The target is hemoglobin from Pedobacter, possibly a single domain of the protein.

Target sequence: MNLNLKITLPEDFKILCDLFQVTPEEIINKFINRVSFPFYYSRPDGNERWATLFFLNEISEGNPSVQAELPLHEPFMDALAEVVFKHLDIGNKNVEKAELAGRMVMKKWHKHILAERKK

Starting minibinder sequence: MSLEEKAERAAELIRKGDLSPEEGKRVFEEAAEIVKEFDPQMYRELLEAGEEYAEKGKINPLVAQVYAAGVIRIARLLSKQ

Predicted structure:
């Protein structure tokens, strides 16, 4: 799904993009695509996990509700890891299937939390 | 203690986050060794988390859950080989 966002690009960011010849859109899209638990777990030999960790640290800063809601999230975080690693065993490793399985858990997690918040 | 039992204990301690800075660092190092050969990136992440815990006495609880879930599942995978 595409979404139109209006953001102000800081001068330092524009300069870096010009200096290293990438567009702001390209590098923003790379970051957004890497903020993902399925992506995180499915690539044990990769080096692209920093985006998800950055996201988690930023949403926790100054937000005590993260601790309070953790018990609601924990079963889904466990299930997510379980289904992803199921597809990464030696001899039958399949990153694409691992990501797809993780995305199915993400959808269930999302639906459950939204339902709990409407109670 | 089996590999799975070590991982379950380490994950429990990581989730609780109530250890001293020195004890917590040691637990993160133990978890790192469990995943080292299968997930070299998580190995490095766990070592860094251990250093953060030694310095601050805590880490982000969402990040702790990510590692706890991963460490247990990797240990289970390795135990079936």
């Amino acid at each position: 799904m595409n979404l139109n966002l209006k953001i102000t690009l800081p001068e330092d960011f524009k300069i870096l993009c010009d200096l290293f010849q990438v567009t702001p859109e390209e590098i923003i899209n790379k970051f957004i695509n890497r903020v993902s638990f399925p992506f995180y777990y499915s690539r044990p030999d990769g080096n692209e996990r920093w985006a998800t960790l950055f996201f988690l640290n930023e949403i926790s800063e100054g937000n005590p509700s993260v601790q309070a809601e953790l018990p609601l999230h924990e079963p889904f975080m466990d299930a997510l890891a379980e289904v992803v690693f199921k597809h990464l065993d030696i001899g039958n490793k399949n990153v694409e299937k691992a990501e797809l399985a993780g995305r199915m858990v993400m959808k269930k997690w999302h639906k459950h939390i939204l339902a709990e918040r409407k109670k | 203690m089996s590999l799975e039992e070590k991982a379950e204990r380490a994950a429990e301690l990581i989730r609780k986050g109530d250890l001293s800075p020195e004890e917590g660092k040691r637990v993160f190092e133990e978890a790192a060794e469990i995943v080292k050969e299968f997930d070299p990136q998580m190995y490095r992440e766990l070592l860094e988390a251990g250093e953060e815990y030694a310095e601050k006495g805590k880490i982000n609880p969402l990040v702790a859950q990510v590692y706890a879930a991963g460490v247990i599942r990797i240990a289970r995978l390795l135990s079936k080989q």

All structures and effects on binding described here are computed predictions, not laboratory measurements.

Replacing D with A at binder position 39 and N with A at position 60 is predicted to weaken binding. Both residues lie in loops. D39 forms a salt bridge with target R49, while N60 hydrogen-bonds to target N57, S60 and the L56 backbone. The alanines only pack against target P44 and N57, respectively. The lost polar bonds probably account for the decline, although the share of each replacement is unknown.

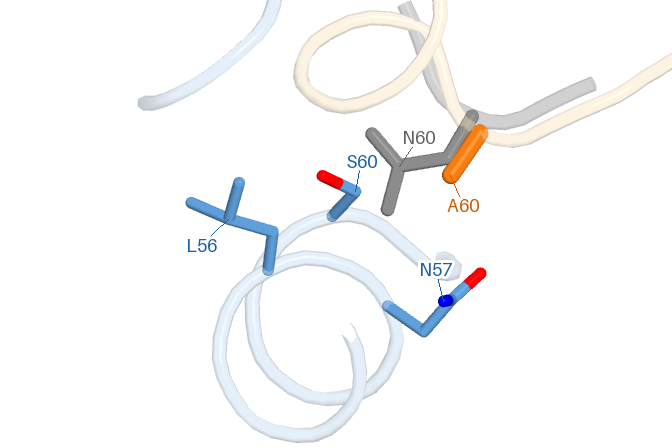
N to A at position 60 near target L56, N57 and S60, with the old side chain in gray, the new one in orange and target residues in blue. Dashes in these pictures mark polar contacts in a single prediction; the discussion ignores those that don't recur across predictions.

Predicted engagement of the target persists essentially unchanged with Q to L at position 65, in binder helix 4. Leucine gives up the hydrogen bond to target D78 but still packs against E74 and M77, and also reaches H73. Binder R15 gains a salt bridge with target E74, so the gains may offset the loss. The starting design remains the parent sequence.

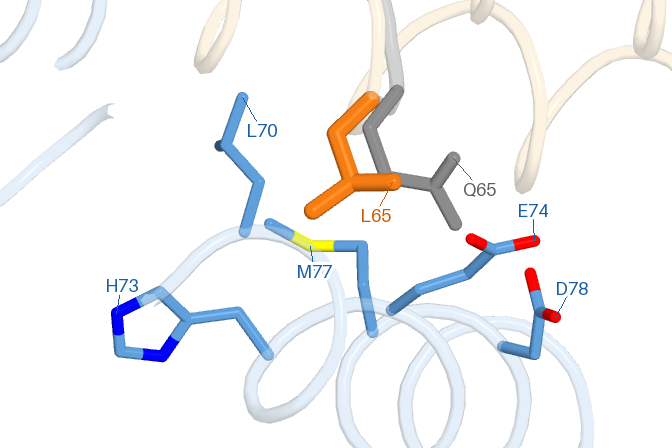
Q to L at position 65, with target L70, H73, E74, M77 and D78.

When Q to L at position 65 is combined with V to H at position 66, modelled binding gets much worse. Binder V66, in helix 4, sits against the aromatic target residues F37, Y40 and Y41. Histidine keeps these contacts, reaches target L56 and adds side-chain hydrogen bonds to both tyrosines, while L65 again lacks the bond to D78. Nearby, binder V63 loses target L53. Because L65 is tolerated alone, the decline points to the histidine or to the combination.

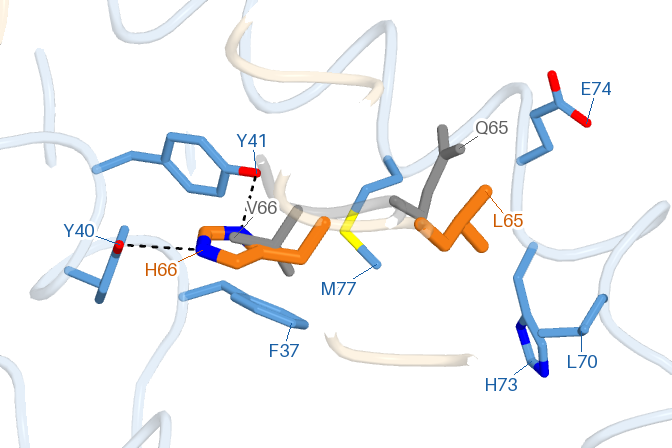
V to H at position 66 and Q to L at position 65, with target F37, Y40, Y41, L70, H73, E74 and M77.

On its own, V to H at position 66 is detrimental to predicted binding, though less so than the pair. Histidine again hydrogen-bonds to target Y40 and Y41, but here it loses F37. Binder V63 loses target L53, and binder N60 loses its bonds to target L56 and N57. A larger, polar ring appears to fit this aromatic patch less well than valine and to disturb its neighbors.

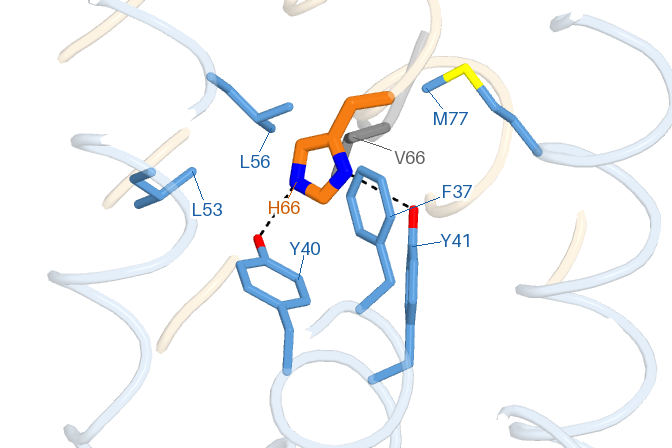
V to H at position 66, with target F37, Y40, Y41, L53, L56 and M77.

In the computational screen, R to G at position 73 is predicted to strengthen binding greatly. The arginine, in helix 4, lies against target A81, E82 and F85, whereas glycine only grazes the latter two. Binder A69 now packs against target D78, and Q65 gains a hydrogen bond to the target E74 backbone, although some peripheral packing is lost. Removing the long side chain may let the helix settle more comfortably, but the contacts alone do not explain so large a gain. This mutant becomes the parent sequence.

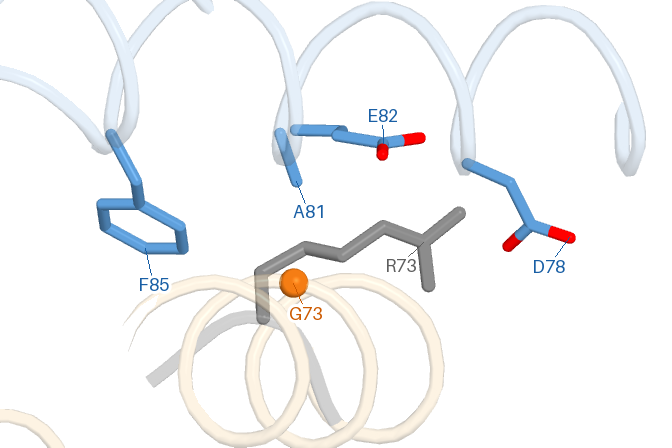
R to G at position 73, with target D78, A81, E82 and F85.

Replacing L with E at position 62 and V with N at position 66 is expected to weaken binding sharply. In the parent sequence, binder L62 in helix 4 packs against target L56, I59 and V66, and binder V66 occupies the aromatic patch. Neither new residue holds a stable contact, and the binder shifts to a different pose. Charged and polar groups are costly to bury against hydrophobic surfaces, which plausibly explains the displacement.

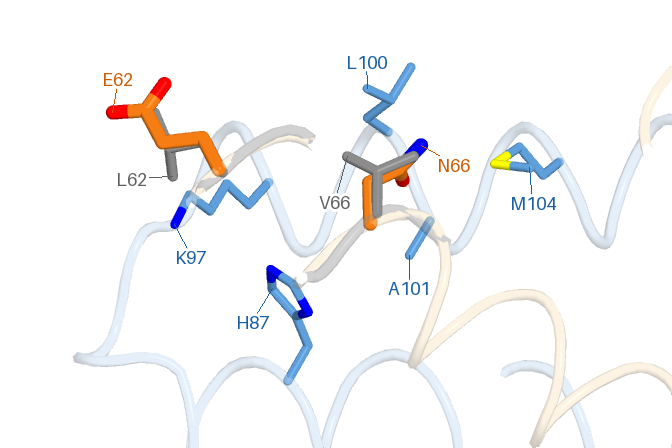
V to N at position 66 and L to E at position 62, with the old binder laid onto the new pose near target H87, K97, L100, A101 and M104.

Modelled engagement of the target wanes greatly with E to P at position 45, in helix 3. The glutamate packs against and hydrogen-bonds to target Y40 and forms a salt bridge with R49. Proline makes no lasting contact, and binder Q41 and M42 lose their packing against target R49 and Y41, respectively. Since proline also lacks the backbone hydrogen that a helix normally uses, local distortion may compound the loss.

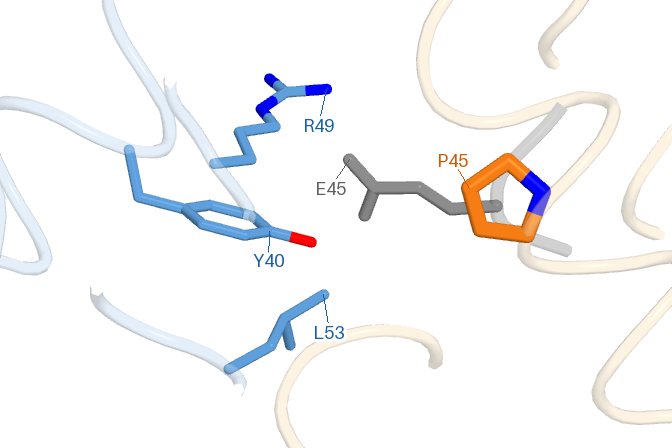
E to P at position 45, with target Y40, R49 and L53.

With V to N at position 66 and Y to F at position 67, predicted binding gets worse. Asparagine hydrogen-bonds to target Y40 and Y41 but loses packing against F37 and Y41, and binder V63 again loses target L53. Either aromatic residue at position 67 makes only marginal contact with target Y40 and L53. The pattern resembles that of histidine at position 66 and suggests a preference for nonpolar packing there, although an effect of F67 cannot be excluded.

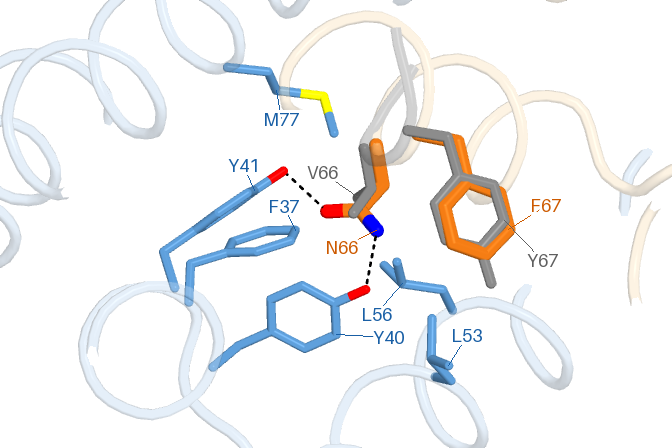
V to N at position 66 and Y to F at position 67, with target F37, Y40, Y41, L53, L56 and M77.

The pairing of L to I at position 62 with A to E at position 69 is strongly detrimental to computed binding. Isoleucine keeps the same hydrophobic partners as leucine. The glutamate, in helix 4, reaches target M77 but places a negative charge beside target D78. Binder R15 and Q65 lose their polar bonds to D78, and Q65 also loses the target E74 backbone. Charge repulsion is the likelier cause, though the replacements are not tested separately.

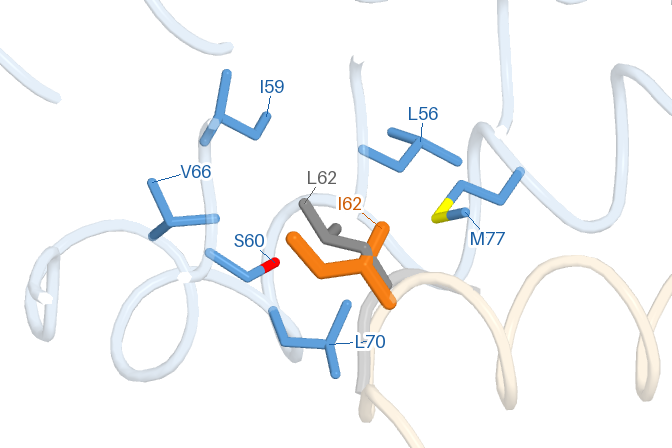
L to I at position 62, with target L56, I59, S60, V66, L70 and M77.

In the screen, Q to R at position 65 is predicted to leave binding about the same. Arginine trades the hydrogen bonds to target D78 and the E74 backbone for a salt bridge with E74, and extends its packing to L70. Binder R15 loses its salt bridge with D78. Glutamine, leucine and arginine all pack against target E74 and M77, which may explain the tolerance of this position.

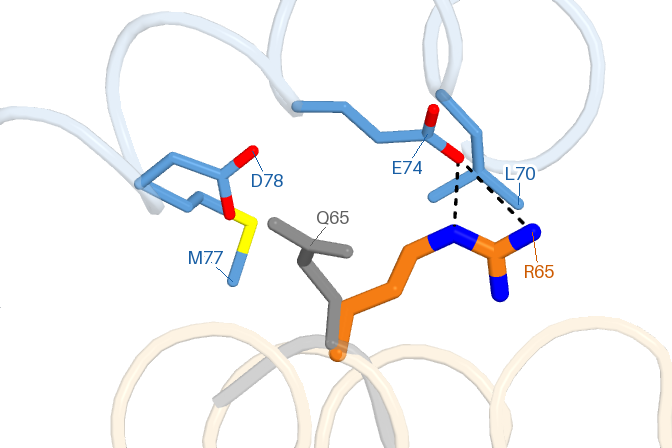
Q to R at position 65, with target L70, E74, M77 and D78.

Replacing N with S at position 60 leaves predicted binding nearly unchanged. The shorter side chain still hydrogen-bonds to target S60 and rests against N57, but loses the bonds to N57 and the L56 backbone. The full set of bonds made by asparagine therefore seems dispensable, and the parent sequence is retained.

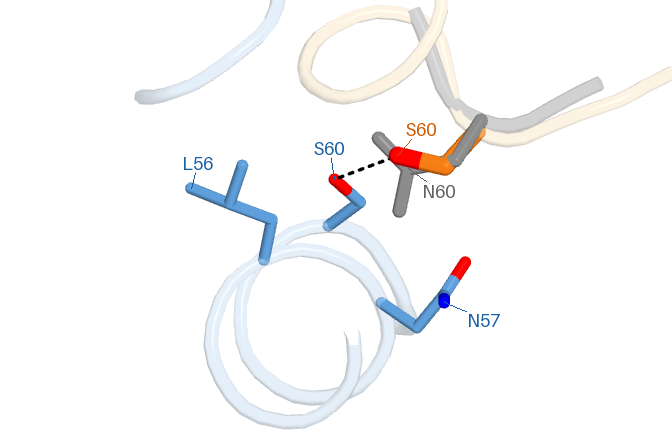
N to S at position 60, with target L56, N57 and S60.

Predicted engagement of the target intensifies with I to K at position 72 and L to H at position 77, both in helix 4. I72 has no consistent partner, whereas lysine forms a salt bridge with target D78. Histidine preserves leucine's packing against target F85 and D89, reaches K86, and hydrogen-bonds to D89 and the F85 backbone. Both replacements suit this acidic face of the target, and either or both may supply the gain. This mutant becomes the parent sequence.

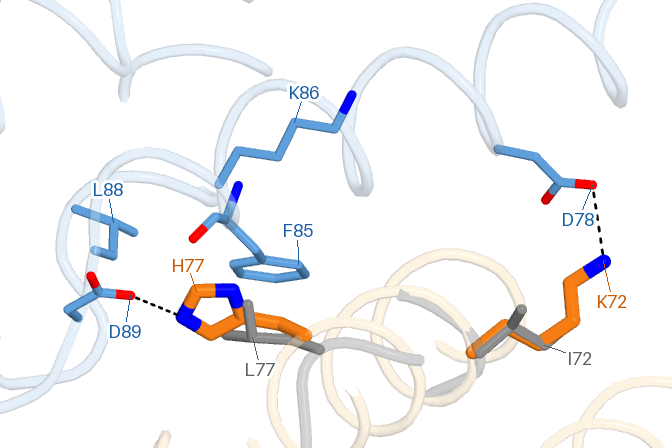
L to H at position 77 and I to K at position 72, with target D78, F85, K86, L88 and D89.

With R to Q at position 15 and P to L at position 40, modelled binding stays about where it was. R15, in helix 1, packs against target E74 and forms a salt bridge with D78, while glutamine only brushes E74. Position 40, in helix 3, skims target P44 with either side chain. Binder K72 may make R15 redundant by supplying another positive charge to D78.

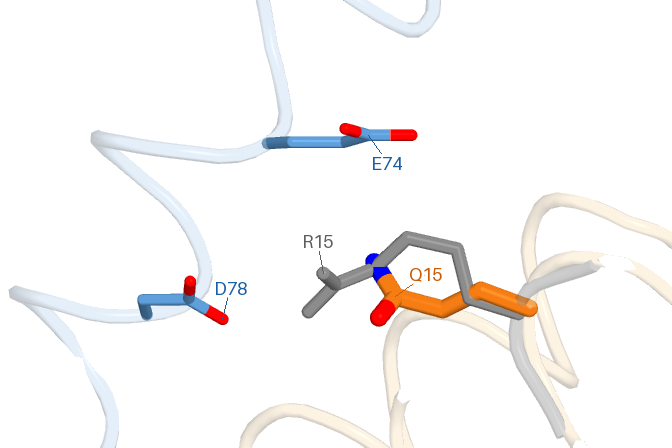
R to Q at position 15, with target E74 and D78.

For predicted binding, H to K at position 77 is roughly neutral. Lysine loses target K86 and D89 but keeps the packing and backbone hydrogen bond at F85, and adds similar contacts with L88. A side chain that both packs and donates a hydrogen bond here appears sufficient, without a specific bond to D89.

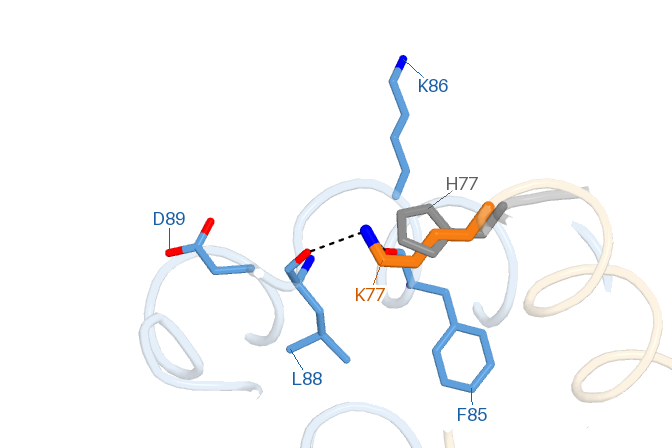
H to K at position 77, with target F85, K86, L88 and D89.

The screen predicts little change in binding for Q to D at position 41, in helix 3. Glutamine packs against target N47 and R49. Aspartate keeps R49, packs against P44 and D45, and hydrogen-bonds to the backbone of P44, G46 and N47. These added bonds bring no clear benefit, perhaps because water serves this target loop about as well.

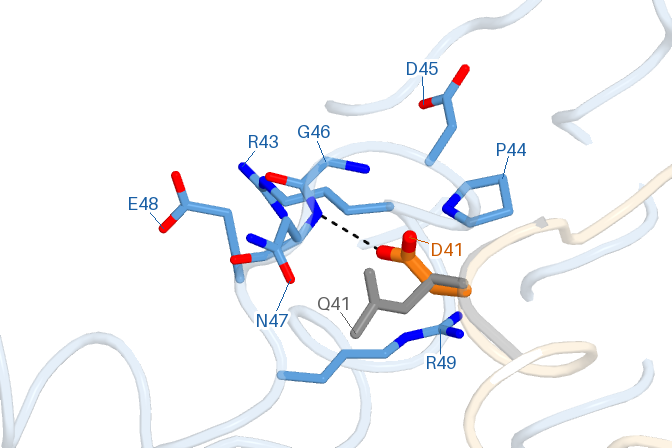
Q to D at position 41, with the target stretch from R43 to R49.

Replacing P with S at position 40 is expected to leave binding much the same. Proline lightly touches target P44 and D45, and serine only P44, consistent with a peripheral position. The salt bridge between binder E45 and target R49 disappears, as it does in the neutral mutants at positions 15 and 40 together and at position 77, so it seems nonessential.

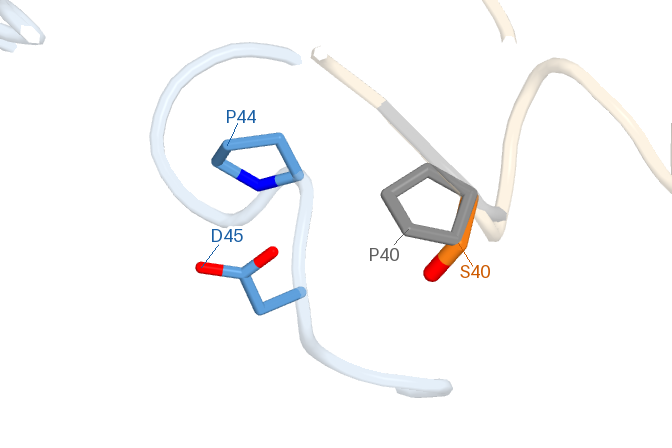
P to S at position 40, with target P44 and D45.

The best design carries I to K at position 72, R to G at position 73 and L to H at position 77. It is predicted to bind far better than the starting design, and its interface is modelled with confidence.

Final sequence: MSLEEKAERAAELIRKGDLSPEEGKRVFEEAAEIVKEFDPQMYRELLEAGEEYAEKGKINPLVAQVYAAGVKGIARHLSKQ

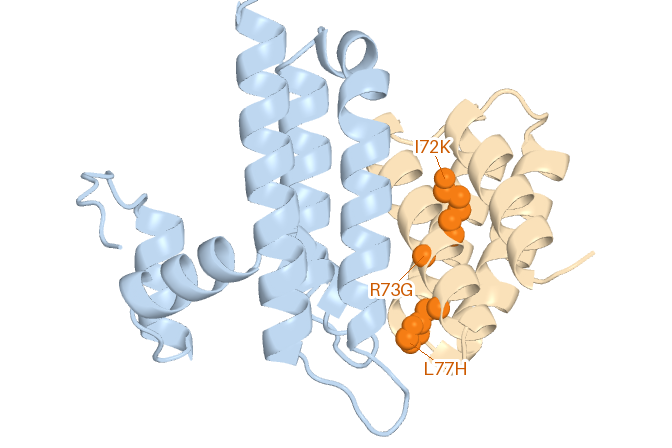
The final complex, with the target in pale blue, the binder in pale orange and side chains that differ from the start as orange spheres.

The predictions favor a binder whose helix 4 presents nonpolar side chains to the target's hydrophobic surface: L62 against L56, I59, V66 and L70, V63 against L53 and L56, and a compact valine at position 66 against F37, Y40 and Y41. Farther along, they favor glycine over arginine at position 73, beside the binder I74 contact with target F85. Around the acidic target residues, the favored design pairs K72 with D78 and R76 with E82, keeps a small, uncharged A69, and has a hydrogen-bond donor such as histidine or lysine at position 77. In helix 3, glutamate at position 45 maintains contact with target Y40.

Positions 15, 40, 41, 60 and 65 tolerate some variation, although alanines at positions 39 and 60 together are disfavored. The predictions also argue against proline at position 45 and polar residues at position 66, even when these add hydrogen bonds. On the evidence of paired replacements, negative charge is best avoided at position 62 and at position 69, next to target D78.